Student: What surface of the target does this binder cover?

Tutor: The target is a GreA/GreB family elongation factor from Verrucomicrobium, possibly just one domain of it. The three-helix minibinder covers several loops and neighbouring strands, where nonpolar side chains mix with charged, mostly acidic ones. All structures and binding effects here are computed, not measured.

Student: Here is the target sequence: MKSSPLFAISQSDLHTLRTFLEHDDAFNPLDARERGLLVDRLREAKVVDDESKDGLSVAGLQTLVQVEDLSTSPPDRFDFTLVLPHEANFEDDQISILSPLGAAVFGRAAGTQVAMDSPTGTRRLQLLAVFKKAAIH

And the starting binder: RRRRRLLEEYRERAERIIERYPDDPRRARRRIDWEIPSRSPELEAIVREALERLERRYRRRRRRRRRR

Folding the sequences together gives this model.
Amino acid sequence: MKSSPLFAISQSDLHTLRTFLEHDDAFNPLDARERGLLVDRLREAKVVDDESKDGLSVAGLQTLVQVEDLSTSPPDRFDFTLVLPHEANFEDDQISILSPLGAAVFGRAAGTQVAMDSPTGTRRLQLLAVFKKAAIH
Amino acid sequence: RRRRRLLEEYRERAERIIERYPDDPRRARRRIDWEIPSRSPELEAIVREALERLERRYRRRRRRRRRR
């Protein structure tokens, strides 16, 4: 028996991402794997209300995500905000959903572990917390 | 070609990352891993070259400090 769906997406994020994917005149073959992962997650994810408990706990657009990189000793903690690709800003820790990190965490709930492919191999990340809007702290 | 423009954008991003963390090569490497897909030989080369440059700069700074 397979477990319940692993991914959830808010209604607002679903709308935004469908619109984003439909305007694909800037297709980027260098992130095609991450784009494919996003498309698969949109197809498989449970759609939740934005302000439901499930909607507030999943990594989505404009959420502050706290993770711990378990591939290091000691584990390395960091925070970032998930955004659309054109909104990415390295200096403000705004990470594209089509980056390796963004693709790994999008739609996953706080408390889960995810794997991320990287130039140095696969990293294991623990999602510690998700907050709607970076202004919470 | 469009692919070449995209590779230049990733190269610029890698450069900005290593410039942000000149004394923290571990964080710079982690940040590059987060943001740059490494599926193609060209992207792997871009990442490798940036990380090698970062490491050389870090070693030079440590050597100069110790020579005092």

What does the binder mutant Ser40→Ile, Leu43→Gly do?

Tutor: It is a poorer predicted binder. Ile40, in the loop before helix 3, meets the target's Leu30 more fully than serine does, but Gly43 gives up leucine's contact with that same residue. Glycine may also loosen helix 3. The starting design remains the running best.

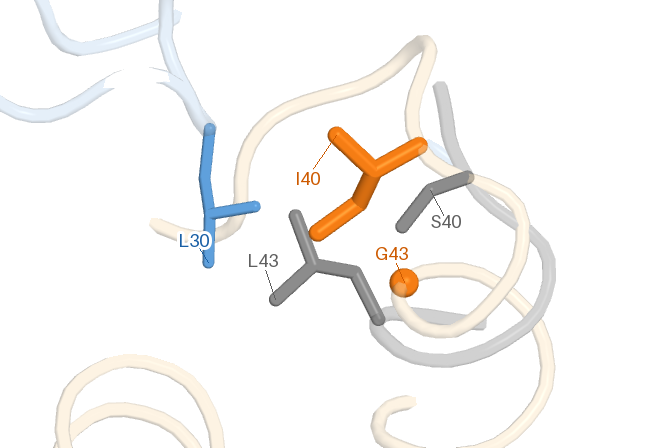
Ser40→Ile and Leu43→Gly beside the target's Leu30, with old side chains gray, new ones orange and target residues blue. The close-ups each come from a single predicted structure, whose polar contacts are dashed; some don't hold up in repeat predictions, and the text doesn't count them.

Student: What about Arg16→Lys, Arg30→Glu, Glu35→Pro and Ser38→Ile together?

Tutor: That makes a far poorer predicted binder, with no reliable placement on the target, so explanations are guesses. Glu30 would put negative charge where arginine pairs with the target's Asp76, and Pro35 could distort the end of helix 2.

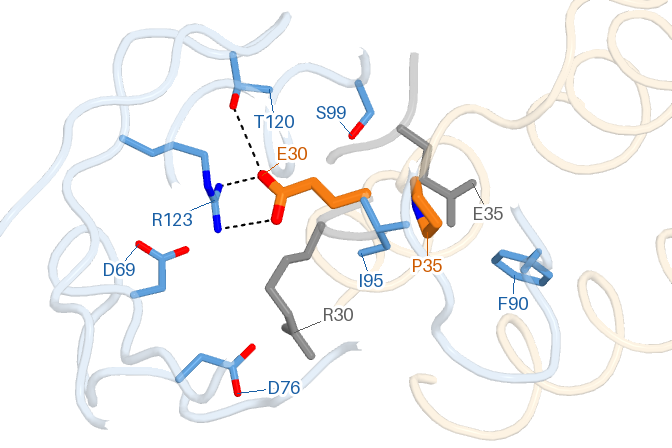
Arg30→Glu and Glu35→Pro with the target's Asp69, Asp76, Phe90, Ile95 and Arg123.

Student: And Asp33→Tyr with Arg39→Asp?

Tutor: This mutant is a poorer predicted binder. On helix 2, Asp33 hydrogen-bonds to the target's Thr120 and forms a salt bridge with its Arg123; tyrosine keeps neither bond. Asp39 gains a salt bridge to the target's Arg33, but the binder shifts and helix 1 loses contacts with the target's Asn28 and Leu30.

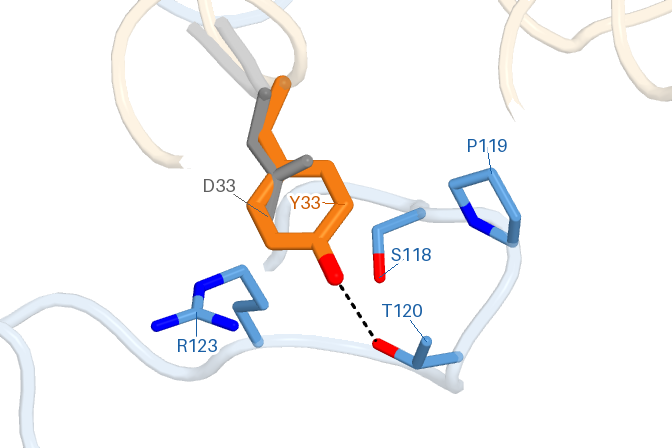
Asp33→Tyr beside the target's Ser118, Pro119, Thr120 and Arg123.

Student: How does Arg3→Tyr fare?

Tutor: It is about as good a predicted binder as the start, which stays the running best. Near the beginning of helix 1, arginine only grazes the target's Pro29 and Leu30. The ring rests against both, apparently adding little.

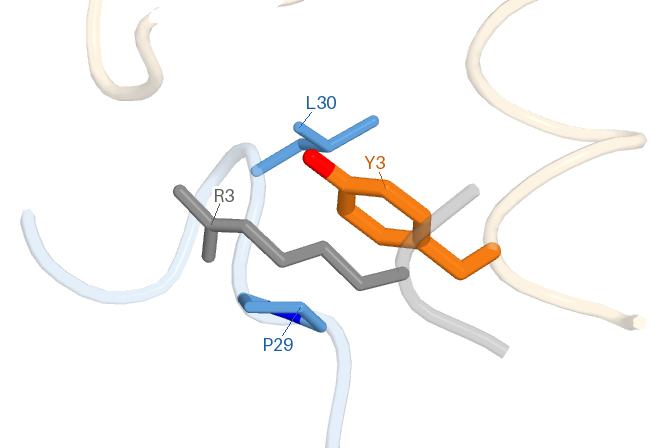
Arg3→Tyr next to the target's Pro29 and Leu30.

Student: What happens with Asp33→Glu?

Tutor: The result is a poorer predicted binder. Glutamate keeps the bonds to the target's Thr120 and Arg123 but loses touch with its Pro119, while the binder's Arg31 stops lying against the target's Phe90. Since the charge is unchanged, the extra methylene probably spoils the fit.

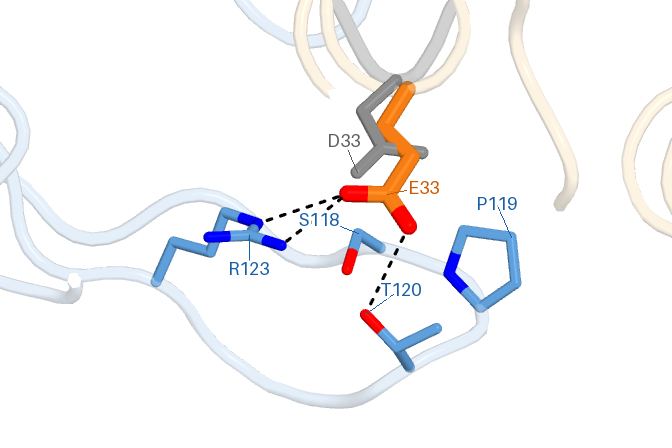
Asp33→Glu with the target's Ser118, Pro119, Thr120 and Arg123.

Student: And Leu6→Ala?

Tutor: This one is a better predicted binder and becomes the running best. Leucine on helix 1 lies against the target's Asn28 and Pro29, whereas alanine touches its Leu30. A smaller side chain may let the helix settle more comfortably against this loop.

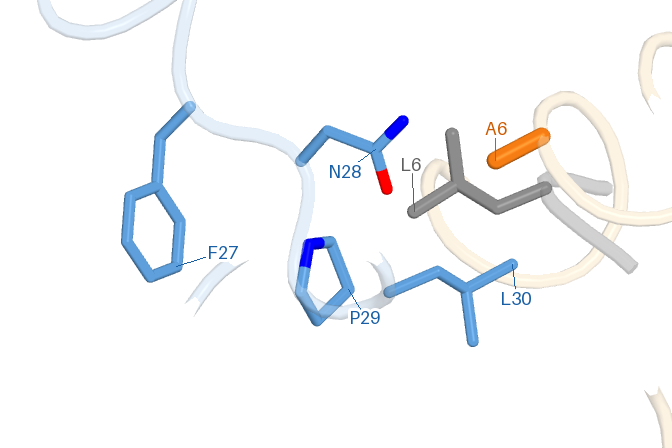
Leu6→Ala beside the target's loop from Phe27 to Leu30.

Student: On that background, what do Arg27→Lys and Glu44→Val do?

Tutor: They give a better predicted binder, and both are carried forward. On helix 3, Glu44 has no lasting target contact, but valine reaches the target's Pro119, a good nonpolar match. On helix 2, Lys27 drops arginine's salt bridge to the target's Asp76. Valine is the more obvious explanation, though neither mutation is tested alone.

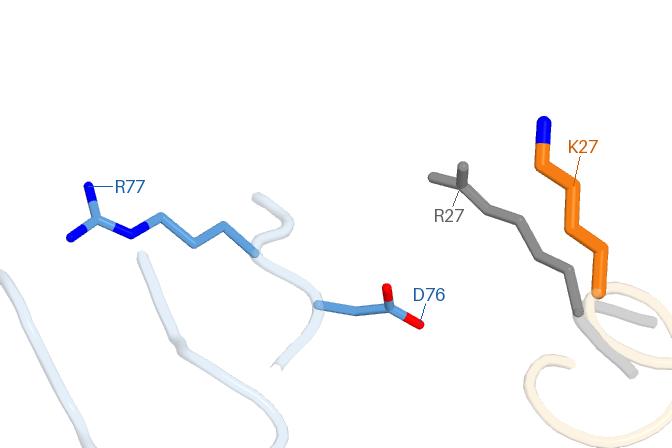
Arg27→Lys near the target's Asp76 and Arg77.

Student: What of Arg29→Gln with Asp33→Gln?

Tutor: The pair is a much poorer predicted binder than the running best. Gln29 loses arginine's contact with the target's Thr120. Neutral Gln33 merely brushes the target's Ser118-to-Arg123 stretch, where aspartate makes hydrogen bonds and a salt bridge. Alongside the tyrosine and glutamate mutants, this suggests position 33 needs both shortness and negative charge.

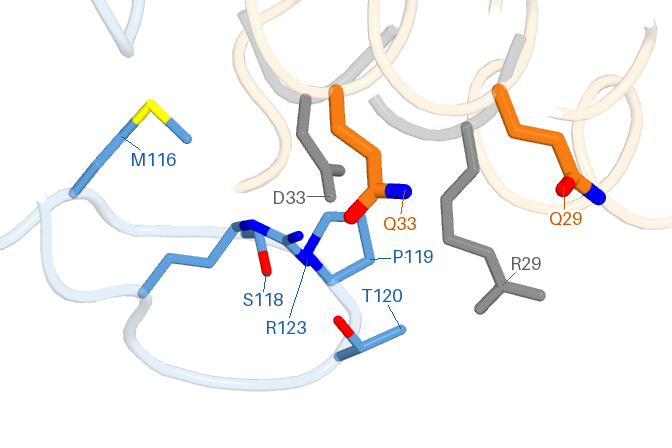
Asp33→Gln and Arg29→Gln facing the target's Ser118, Pro119, Thr120 and Arg123.

Student: Suppose we combine Tyr21→Val, Arg31→Lys, Ser38→Glu and Leu43→Gln?

Tutor: That mutant is a far poorer predicted binder. Lys31 keeps the salt bridge to the target's Asp93 but not arginine's hydrogen bond to the Phe90 backbone. Glu38 replaces serine's hydrogen bond to the backbone of the target's Asp117 with a probably repulsive pairing of acids. Val21 and Gln43 lose faint contacts, and helix 1 loses some hold on the target's Leu30.

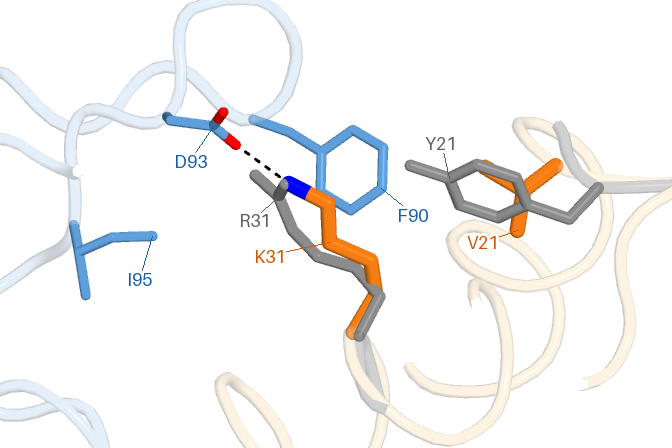
Arg31→Lys and Tyr21→Val near the target's Phe90, Asp93 and Ile95.

Student: How about Pro37→Phe and Arg48→Tyr?

Tutor: Together they make a much poorer predicted binder. Pro37, in the loop after helix 2, sits against the target's Leu30; phenylalanine meets its Pro100 and Pro119 instead. Tyr48 touches that Pro119 but lacks arginine's hydrogen bond to its backbone. Helix 2 also loses contacts, so the rings may unsettle its position.

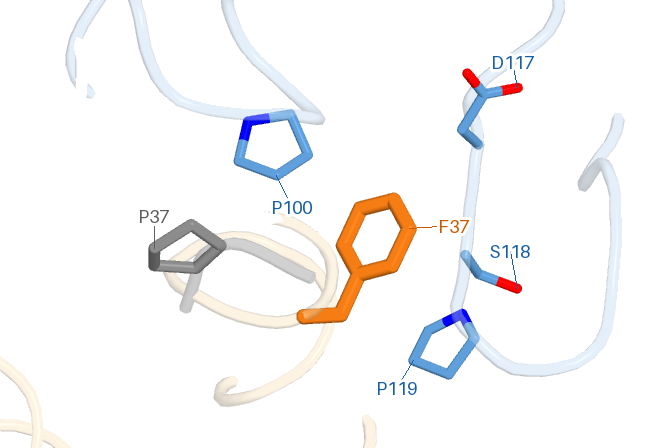
Pro37→Phe with the target's Pro100, Asp117, Ser118 and Pro119, the old binder laid onto the new pose.

Student: And Arg20→Met plus Arg31→Tyr?

Tutor: It is a poorer predicted binder. Met20, on helix 1, keeps contact with the target's Phe90 and adds its Glu91. Tyr31 hydrogen-bonds to the target's Asp93, but the salt bridge there and the bond to the Phe90 backbone disappear. Arginine's ability to make both may be what is missed.

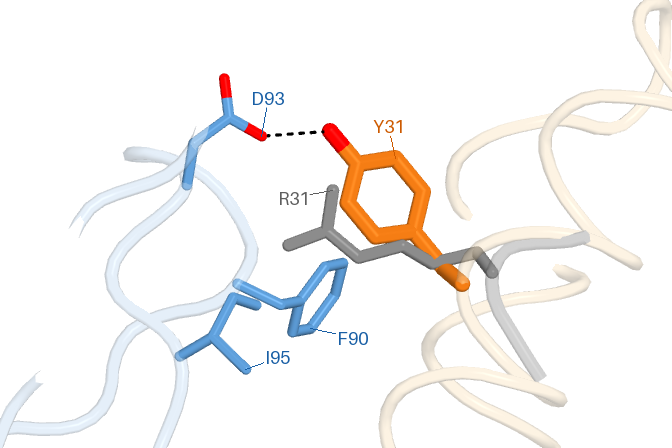
Arg31→Tyr among the target's Phe90, Asp93 and Ile95.

Student: What comes of Glu9→Asp, Tyr21→Lys, Arg30→Ile and Ile32→Val?

Tutor: They yield a poorer predicted binder. Ile30 touches the target's Phe78 and Arg123 but cannot replace arginine's salt bridge to its Asp76, plausibly leaving that acid without a polar partner. The other mutated positions have only marginal target contact to begin with.

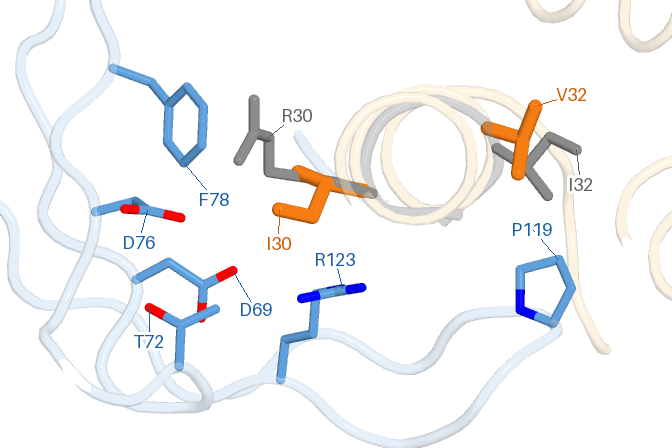
Arg30→Ile and Ile32→Val with the target's Asp69, Asp76, Phe78, Pro119 and Arg123.

Student: What about Glu35→Arg with Pro37→Gly?

Tutor: This is a far poorer predicted binder. Where glutamate makes only light contact, Arg35 gains a salt bridge to the target's Asp93 and a hydrogen bond to its Asn89 backbone. Gly37, however, lets go of the target's Leu30, and other helix 2 contacts vanish. The loop may need proline's stiffness, or Arg35 may crowd the binder's Arg31.

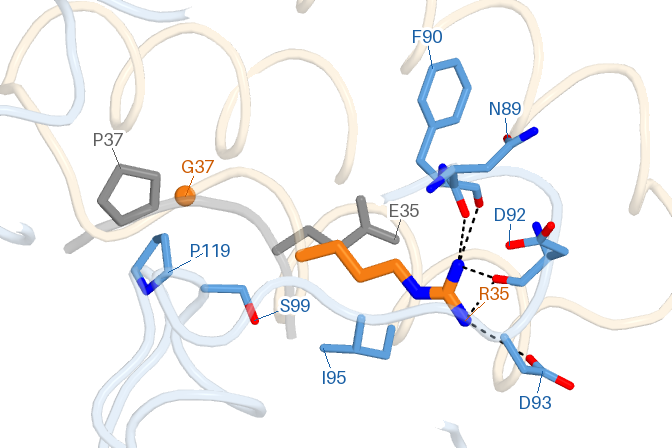
Glu35→Arg and Pro37→Gly near the target's Asn89, Phe90, Asp93, Ile95 and Pro119.

Student: And Leu7→Phe with Arg20→Val?

Tutor: The mutant is an equally good predicted binder, more or less, so the running best stands. Phe7 still meets the target's Leu30, and Val20 its Phe90. These helix 1 positions seem to accept different side chains that preserve the nonpolar contact.

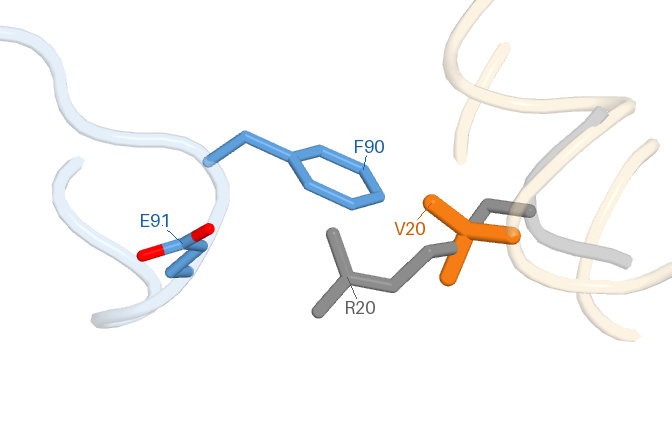
Arg20→Val beside the target's Phe90 and Glu91.

Student: What do Arg2→Leu, Arg3→Met, Trp34→Val and Arg48→Thr do?

Tutor: They produce a poorer predicted binder. Trp34, on helix 2, lies against the target's Phe78 and Leu101 and shares a backbone hydrogen bond with the latter. Valine retains only the Leu101 contact, probably underfilling this hydrophobic spot. Thr48 loses the bond to the target's Pro119 backbone. Met3 gains contact with the target's Pro29 and Leu30, while Leu2 loses its Phe27.

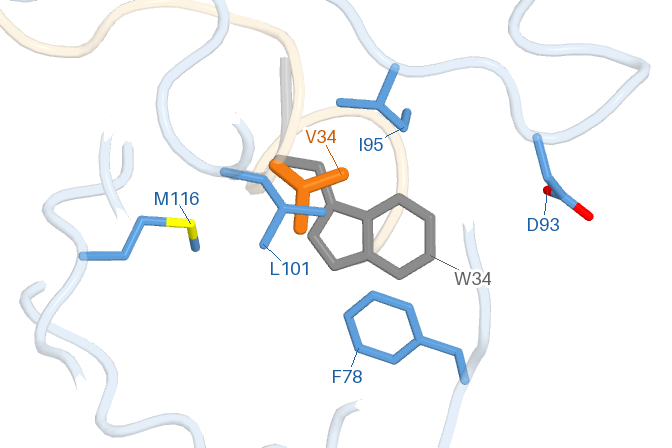
Trp34→Val with the target's Phe78, Ile95, Leu101 and Met116.

Student: How do Ala6→Ile, Tyr10→Arg, Arg31→Gln and Leu51→Phe fare?

Tutor: The combination is a much poorer predicted binder. Ile6 restores bulk and loses the target's Pro29. Tyr10 covers the target's Leu30 and hydrogen-bonds to its Asp31; arginine instead bonds to the Leu30 backbone and the target's Glu34. Gln31 forfeits arginine's polar bonds, and helix 1 loses contacts with the target's Phe90. Phe51 gains the target's Thr120, but the losses apparently dominate.

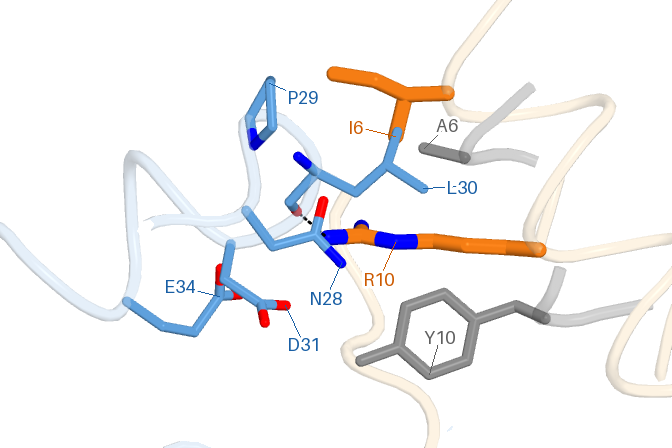
Tyr10→Arg and Ala6→Ile beside the target's Asn28, Pro29, Leu30, Asp31 and Glu34.

Student: And Arg30→Gln, Trp34→Phe, Ser38→Pro and Ser40→Asp?

Tutor: This mutant is a better predicted binder and takes over as the running best. Gln30 exchanges the salt bridge for hydrogen bonds to the target's Asp69 and Asp76, and the binder's Lys27 now pairs with that Asp76. Phe34 keeps tryptophan's contacts and backbone bond, adding the target's Met116. Pro38 gives up serine's hydrogen bond but nestles along the target's Asp117 to Pro119, perhaps stiffening the binder's loop. Asp40 leans on the target's Leu30. The credit cannot be divided among them.

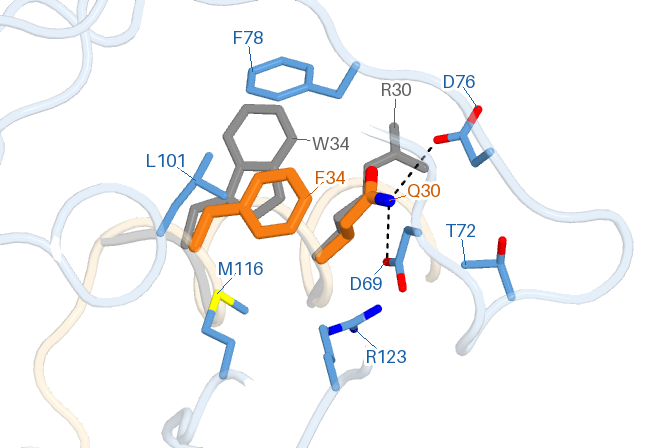
Trp34→Phe and Arg30→Gln with the target's Asp69, Asp76, Phe78, Leu101, Met116 and Arg123.

Student: Which design is best overall?

Tutor: That one, a far better predicted binder than the start, with a confidently modelled interface. It carries Leu6→Ala, Arg27→Lys, Arg30→Gln, Trp34→Phe, Ser38→Pro, Ser40→Asp and Glu44→Val.

Its sequence is: RRRRRALEEYRERAERIIERYPDDPRKARQRIDFEIPPRDPELVAIVREALERLERRYRRRRRRRRRR

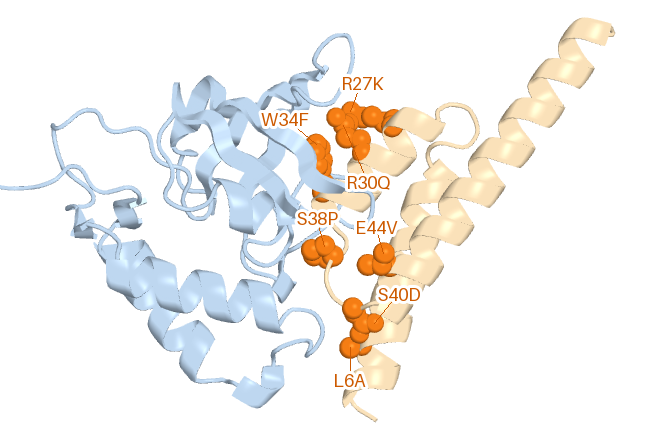
The whole final complex, target pale blue and binder pale orange, with side chains that differ from the start as orange spheres.

Student: So what does this target want from a binder?

Tutor: The predictions favor a helix 2 anchored by a short acid, Asp33, at the target's Thr120 and Arg123, and an aromatic at 34 against the target's Phe78, Leu101 and Met116. They also favor Arg31 linking the target's Phe90 backbone and Asp93, and hydrogen-bond donors at 27 and 30 facing its Asp76.

Around that core, they favor a small residue at 6, with Tyr10 and Pro37 covering the target's Leu30. The target's Pro119 is well served by the binder's Pro38 and Val44, with Arg48 bonding to its backbone.

The changes to avoid are a longer or neutral residue at 33, a small one at 34, bulk at 6, replacement of Arg31 or Pro37, and acids at 30 or 38 facing the target's aspartates. Only the lessons at 6 and 33 have support from single mutations; the rest are inferred from combinations.